The target is DNA ligase B: MHTLDLVVLAVEWGSGRRRGKLSNIHLGARDPATGGFVMVGKTFKGMTDAMLDWQTTRFHEIAVGPTDGYVVQLRPEQVVEVALDGVQRSSRYPGGLALRFARVVRYRADKDPAEADTIDAVRALY

The starting design is a 63-residue minibinder: MSIKELLKELSEEYGEVDEDEFELFVSDPKYREEFLSKYGKPKTKRELVEKYFKFLEEKGYLD

Folding the sequences together gives this model.
Amino acid sequence: MHTLDLVVLAVEWGSGRRRGKLSNIHLGARDPATGGFVMVGKTFKGMTDAMLDWQTTRFHEIAVGPTDGYVVQLRPEQVVEVALDGVQRSSRYPGGLALRFARVVRYRADKDPAEADTIDAVRALY
Amino acid sequence: MSIKELLKELSEEYGEVDEDEFELFVSDPKYREEFLSKYGKPKTKRELVEKYFKFLEEKGYLD
């Protein structure tokens, strides 16, 4: 098991028992070469009901642009610590890599996005 | 019925899963070998998705 500090780039409206809440978060690693972030995975695991309620309010506060379908784009401000089982190649994400079985450990309100782990840290786990 | 439709149908009973995560799982020989060893080779798309949810449950990956 590994952990990474990543930035929430977008979030999806939940379904089923999570209908009406923002659930599945899109995870970005810091890319020092561009000054931006590279998406490396998604997760809705490890989220308590209290966390879901909190993030539904929080992510509305940092949402940018109109919702397109069920995906809400966010300013890259919220750091999250995630656990994962490894890294796998994937053409579904722009960095060519995806996190295996990512799950939220905790949100890091104490961290700035500049403190997030880099895409190179993700590659090192491949 | 498609894998996507089955994932949606069964997610109401077992908890949400992401379609991308399922595709990563089926493309990973390491996890596929572990899965086939424990659950056998599924014969239908429904059996595959049902056993996938059991695998997630046993790993503690369902919420």
């Amino acid at each position: 098991m590994h952990t990474l500090d990543l930035v929430v780039l977008a979030v999806e409206w939940g379904s089923g028992r999570r209908r009406g809440k923002l659930s599945n978060i899109h995870l970005g690693a810091r890319d020092p070469a561009t000054g931006g972030f590279v998406m490396v995975g998604k997760t809705f695991k490890g989220m308590t009901d209290a966390m879901l309620d909190w993030q539904t309010t929080r992510f509305h506060e940092i949402a940018v642009g109109p919702t397109d379908g069920y995906v809400v784009q966010l300013r890259p401000e919220q750091v999250v610590e995630v656990a994962l089982d490894g890294v796998q190649r994937s053409s579904r994400y722009p960095g060519g890599l995806a996190l295996r079985f990512a799950r939220v450990v905790r949100y890091r309100a104490d961290k700035d996005p500049a403190e997030a782990d880099t895409i190179d840290a993700v590659r090192a786990l491949y | 019925m498609s894998i996507k439709e089955l994932l949606k149908e069964l997610s109401e009973e077992y908890g949400e899963v992401d379609e991308d995560e399922f595709e990563l799982f089926v493309s990973d020989p390491k996890y596929r070998e572990e899965f086939l060893s424990k659950y056998g080779k599924p014969k239908t798309k429904r059996e595959l998705v049902e056993k996938y949810f059991k695998f997630l449950e046993e790993k503690g990956y369902l919420d």

The site on the target is mostly strands and loops, and it is rich in positive charge: R17, R18, R19, K42, K45, R92, R100 and R103. Among these lie the aromatic rings of F44 and F101, polar residues such as S15, Q88 and S90, and the acidic D85. All structures and outcomes here come from computer prediction, with no laboratory measurement behind them. Each variant is built on the running best, initially the starting design, and its mutations are kept only if it improves on that design.

What does E16L+D20V+L24V do to the starting design?

It comes out behind in the prediction. Originally, binder loop residue E16 hydrogen-bonds to the backbone of target S15. In the binder's second helix, D20 forms salt bridges with target K42 and R92, and L24 rests against target Q88 and A98. The variant cannot be placed reliably on the target. Losing two acids beside a basic surface is a plausible cause, though no single mutation can be blamed.

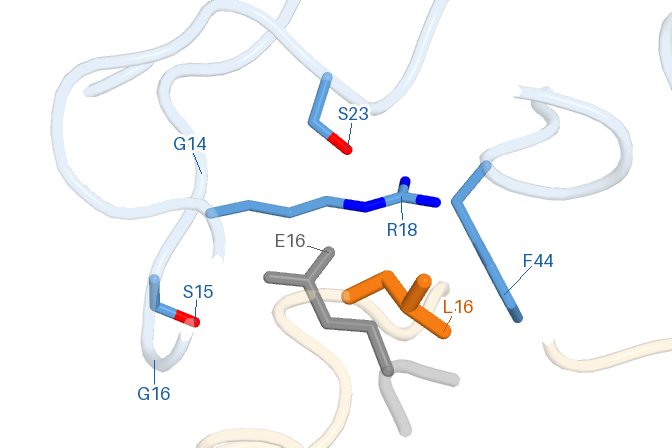
E16L is shown near target S15 and F44, with the old side chain gray, the new one orange and target residues blue. Dashes in these pictures mark polar contacts in a single prediction; some don't hold up in repeat predictions, and the text doesn't count them.

How does D28Q+Y61H fare?

This pair is expected to hurt. Both positions lie in binder loops, where D28 pairs with target R100 and Y61 hydrogen-bonds to target D85 while lying against K45, F101 and R103. Glutamine lacks the charge and histidine has a shorter reach, which may matter, but the new arrangement is too uncertain to show it.

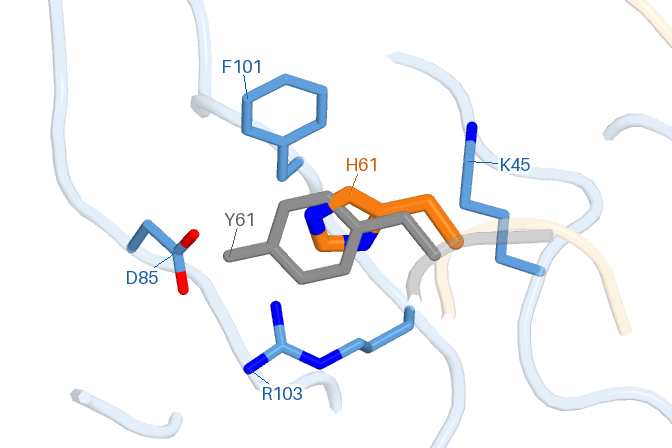
Y61H is shown with target K45, D85, F101 and R103.

What about E16K+L24S+L56A?

The prediction is about level, so the starting design stays. These mutations reverse the charge beside target S15 and F44, and shorten the leucines that meet target Q88 and, from the fourth helix, F101. No dependable binding geometry emerges, so contacts cannot explain why so much change makes so little difference.

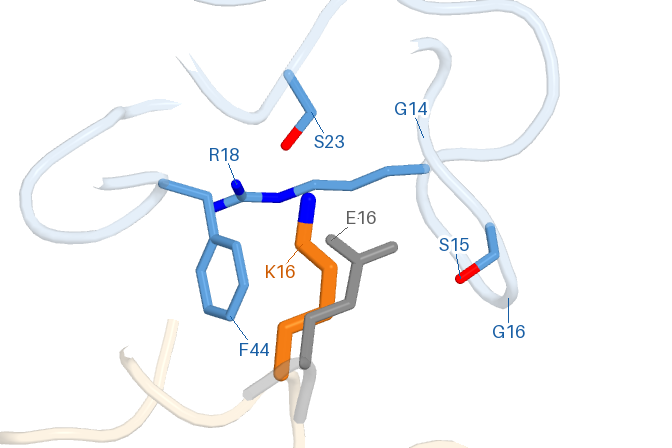
E16K is overlaid on the earlier design's pose, near target S15, R18 and F44.

Does Y31Q make a difference?

By the model, hardly any, and it is not kept. Y31, in the binder's third helix, leans on target R100 and F101, whereas glutamine only grazes them. Binder D18 meanwhile picks up contact with target F44. In this design, at least, the ring seems dispensable.

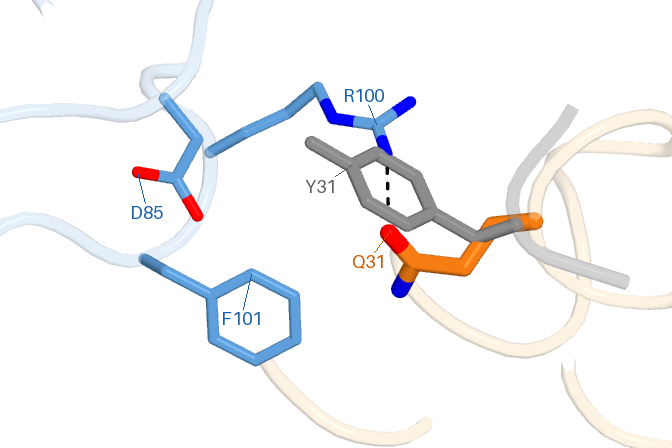
Y31Q appears beside target D85, R100 and F101.

What happens with L24D?

It comes out ahead in the prediction and becomes the running best. Leucine offers a nonpolar surface to target Q88 and A98. Aspartate keeps the backbone hydrogen bond to Q88, and adds a hydrogen bond to target S90 and a salt bridge with R92. These polar partnerships appear to outweigh the lost packing and a lost hydrogen bond from binder S27 to target Q88.

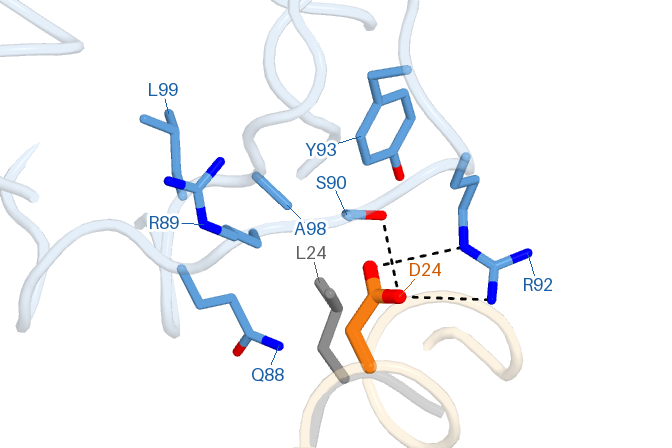
L24D is shown among target Q88, S90, R92 and A98.

Where does E21D+Y61N land?

It falls far behind in the prediction, without a trustworthy placement. In the running best, E21 in the second helix pairs with target K45 and hydrogen-bonds to the F101 backbone, while binder Y61 lies among target K45, D85, F101 and R103. The charge at position 21 is preserved, so its shorter reach, the change at 61, or both could be responsible.

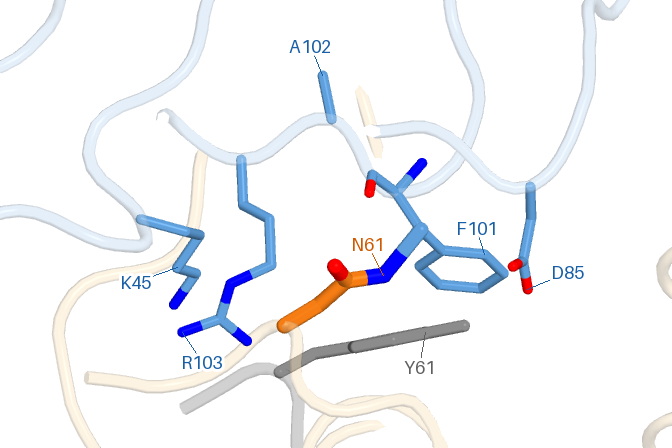
Y61N appears with target K45, D85, F101 and R103.

What is the effect of D18W+D28Y?

It is computed to be strongly unfavorable. Binder loop residue D18 ordinarily forms a salt bridge with target K42 and a hydrogen bond with N24, and binder D28 pairs with target R100. The model cannot settle on a complex for the variant. Bulky, neutral rings are probably poor substitutes for small acids facing positive charges.

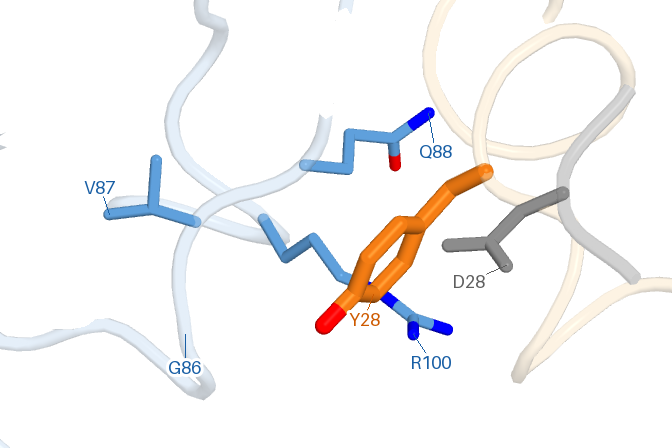
D28Y is overlaid on the earlier design's pose, beside target Q88 and R100.

How does E16D+E23Y compare?

The pair is expected to help, and both mutations carry forward. In the running best, binder E16 simply rests on target F44. The shorter aspartate also hydrogen-bonds to target S15 and S23 and meets R18. In the second helix, Y23 lies against target R92 in place of a salt bridge, and elsewhere binder E12 gains a salt bridge with target R19. The closer polar fit at position 16 is a likely contributor, though neither mutation is tested alone.

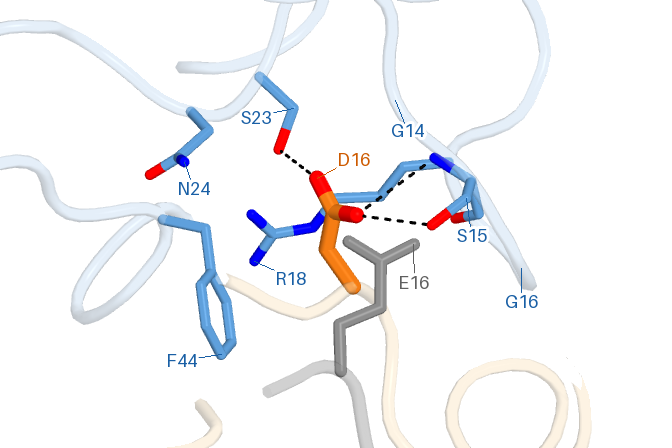
E16D is shown with target S15, R18, S23 and F44.

What comes of V17K?

The variant is more likely to bind, by the model, and takes over as the running best. Either side chain at this loop position only brushes the target near F44. Binder L62 replaces Y61 against target K45, and binder D16 loses a hydrogen bond to target S15. These shifts offer no clear explanation.

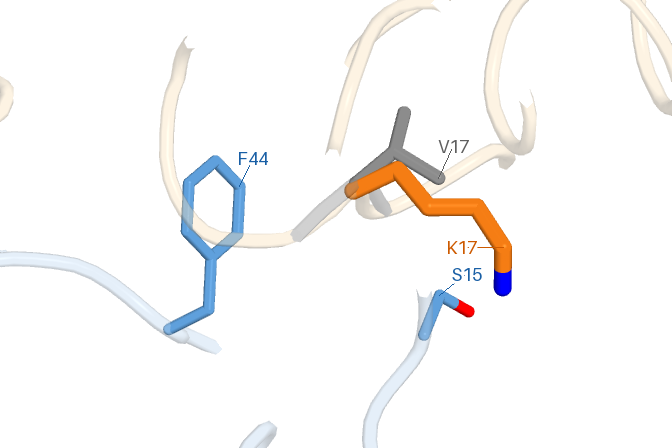
V17K appears near target S15 and F44.

And S27E+E57K+Y61G?

This set is computed to be favorable and is kept. In the second helix, E27 adds a salt bridge with target R92 where serine has no lasting contact. Position 57, in the fourth helix, stays out of the interface. G61 gives up the tyrosine's contacts but forms a backbone-to-backbone hydrogen bond with target G46, and binder K59 now engages target D85 and F101. Glycine may let the loop approach in a way that histidine and asparagine do not, although all three are tried alongside other mutations.

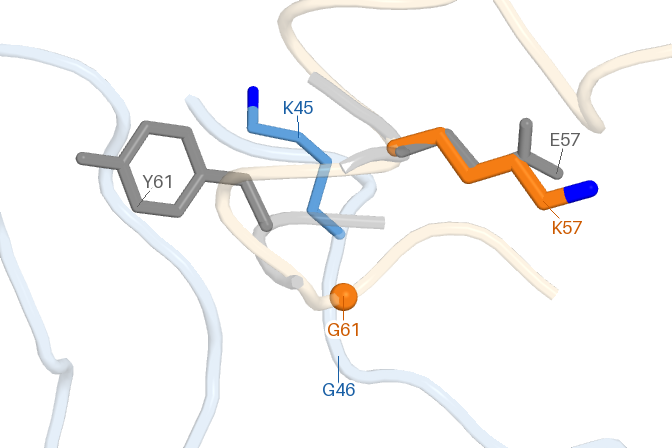
Y61G and E57K are shown with target K45 and G46, the old binder overlaid on the new pose.

What does G15Y do?

It makes binding much less likely, by the model. Binder G15 sits in a loop that skims target S15, R17 and R18, and with tyrosine there the complex becomes uncertain. The loop may lack room for a ring, or may need a backbone shape that glycine adopts more easily.

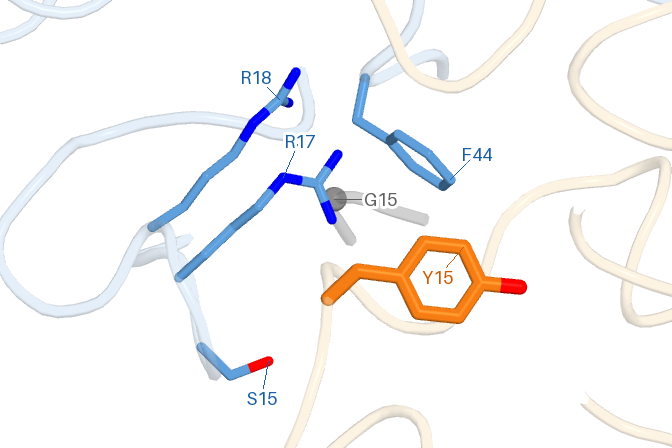
G15Y appears with target S15, R17, R18 and F44.

How does L6I+K17V+D24L turn out?

It comes out far behind in the prediction. Position 6, in the first helix, has no lasting target contact either way, and position 17 remains peripheral. Leucine at 24 touches target R92, Y93 and A98 but forfeits the hydrogen bond to S90 and the salt bridge with R92. Binder E21 also loses its pairing with target K45. Two of these mutations undo earlier gains, which probably accounts for much of the drop.

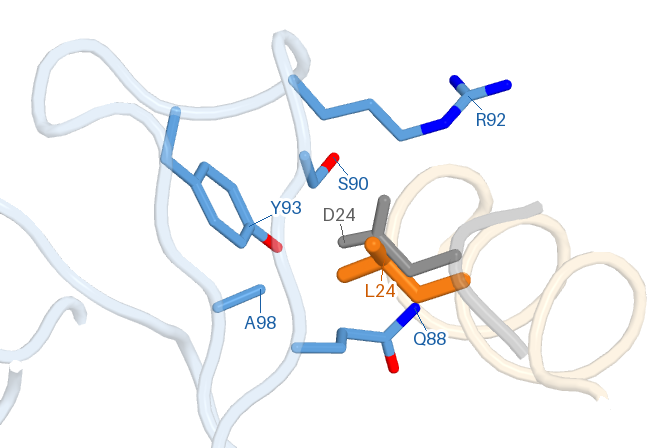
D24L is shown among target Q88, S90, R92, Y93 and A98.

What follows from D18R?

This mutation is expected to hurt badly. The binder's aspartate sits against target K42 and F44, pairing with the lysine and hydrogen-bonding to N24. No reliable complex is predicted with arginine. A long, positive side chain facing K42 would plausibly turn attraction into repulsion, and a need for a small acid here also fits the variant containing D18W.

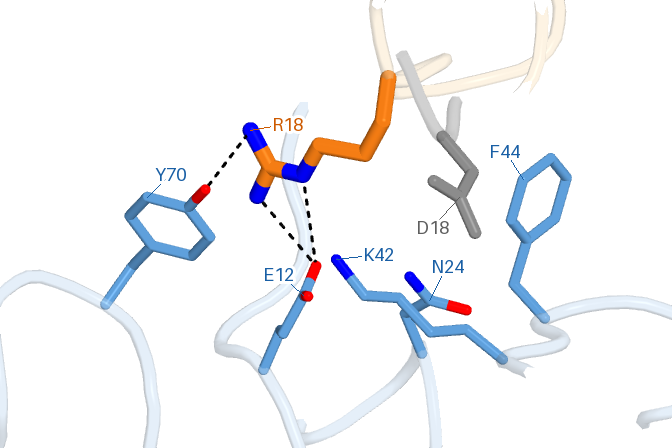
D18R appears with target E12, N24, K42 and F44.

Does D28S change anything?

Yes, it is computed to be unfavorable. Binder D28 touches target Q88 and pairs with R100, but serine scarcely reaches either. The salt bridge from binder K59 to target D85 disappears too. This single mutation suggests that the charge at 28 matters, consistent with the variants carrying glutamine or tyrosine there.

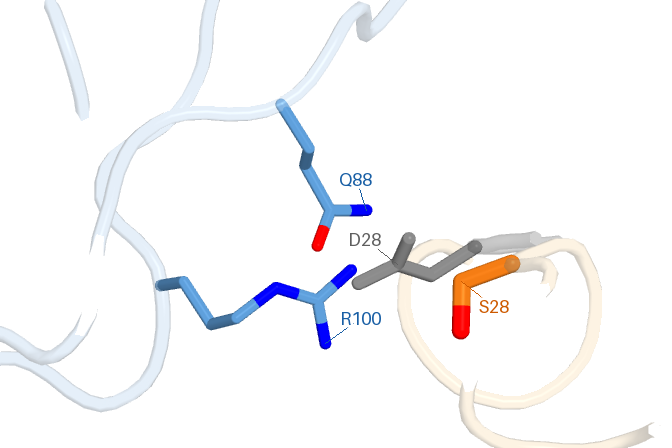
D28S is shown beside target Q88 and R100.

What is the result of D28T+K30W+G60W?

The variant is far less likely to bind, by the model. T28 loses the salt bridge with target R100, and W30 in the third helix gives up the lysine's contact with that same arginine. In the binder's last loop, W60 gains packing against target F101 and R103, but binder K59 loses its hold on target D85 and F101, and binder G61 its bond to target G46. The new ring may displace more useful contacts, although its share of the loss is unknown.

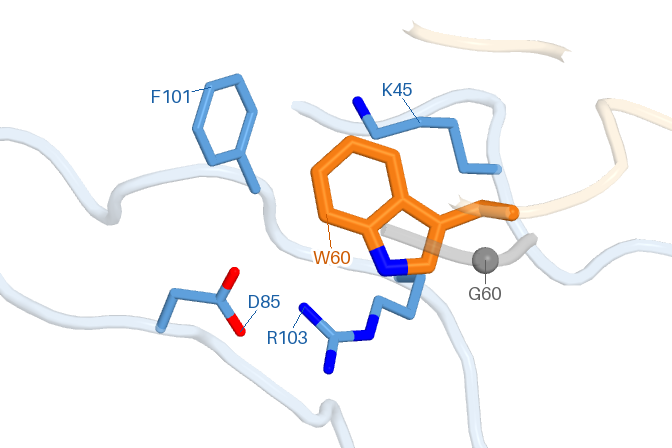
G60W appears with target K45, D85, F101 and R103.

How does E21W perform?

It is computed to be highly unfavorable. Tryptophan spreads across target K42, T43, F44, K45, F101 and A102 and hydrogen-bonds to the K42 backbone, but the glutamate's salt bridge with K45 is gone. Broader contact apparently cannot replace that charge pair. Together with the variant containing E21D, this suggests that both charge and length count here.

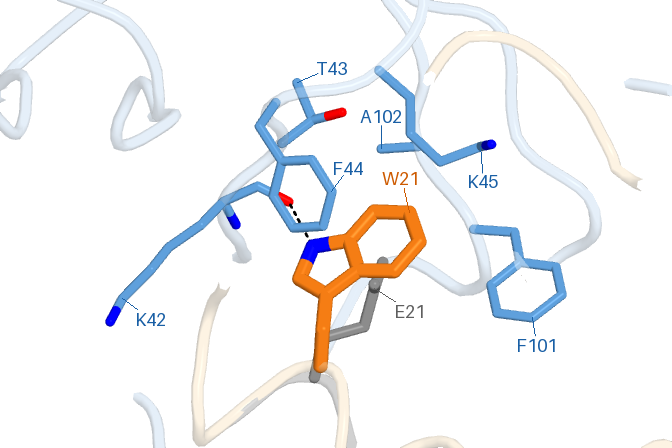
E21W is shown among target K42, F44, K45 and F101.

What does Y39M bring?

It comes out ahead in the prediction and becomes the running best. Neither side chain at this third-helix position keeps contact with the target, and the only addition is binder D24 settling against target Q88. An effect on the binder's own packing is possible, but the contacts do not establish a cause.

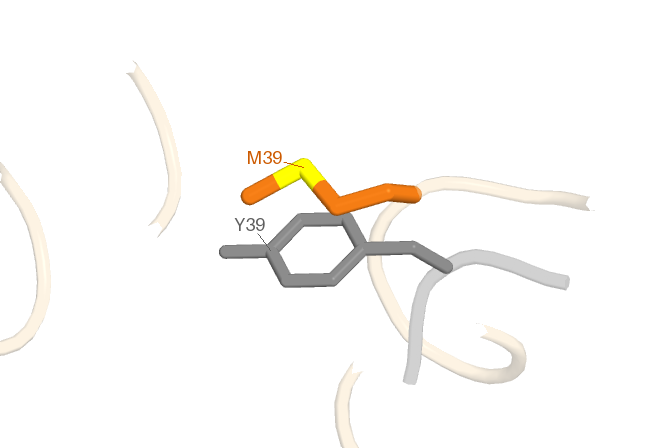
Y39M is shown with no target residue close enough to draw.

What happens with Y31L?

It is expected to hurt considerably and is dropped. Leucine meets target R100 and F101 just as tyrosine does, so the contacts leave the result unexplained. Since Y31Q makes little difference in the starting design, the penalty may be specific to leucine or depend on the mutations gathered since.

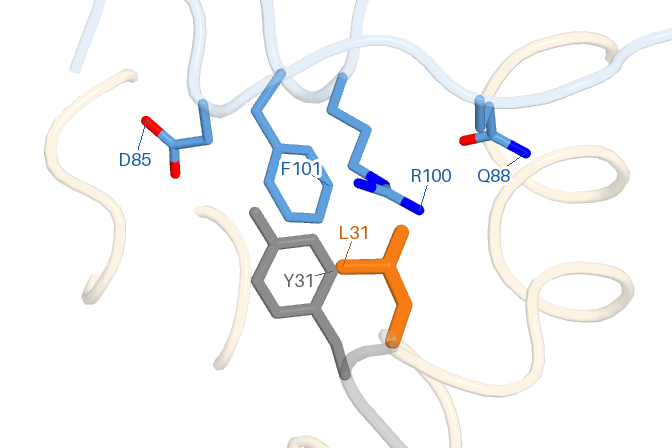
Y31L appears beside target Q88, R100 and F101.

Which design is best overall?

It carries E16D+V17K+E23Y+L24D+S27E+Y39M+E57K+Y61G and comes out far ahead of the start in the prediction, with a confidently modelled interface. Its sequence is: MSIKELLKELSEEYGDKDEDEFYDFVEDPKYREEFLSKMGKPKTKRELVEKYFKFLKEKGGLD

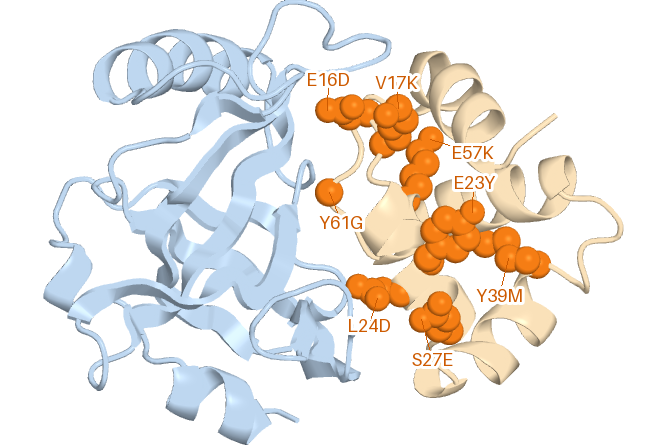
The final complex shows the target in pale blue and the binder in pale orange, with side chains that differ from the start as orange spheres.

What does this target want from a binder?

The predictions favor acids placed to meet particular basic residues. The clearest cases are binder D18 with target K42, E21 with target K45, D24 with target R92 and S90, and D28 with target R100. Binder D16, D20 and E27 extend this polar network, though their individual contributions are not isolated. Around target F101, the favored design offers nonpolar surface from F25, Y31, F55 and L56, with binder K59 reaching target D85.

The predictions also favor glycine at binder position 15 and, in combination with other mutations, at 61, where the backbone meets target G46. Binder K17 and M39 are preferred for reasons the contacts do not reveal. The changes to avoid, by the model, are neutralizing or reversing the key acids, putting leucine at 31, and adding bulky rings to the contacting loops or at 21, even when those rings touch more of the target.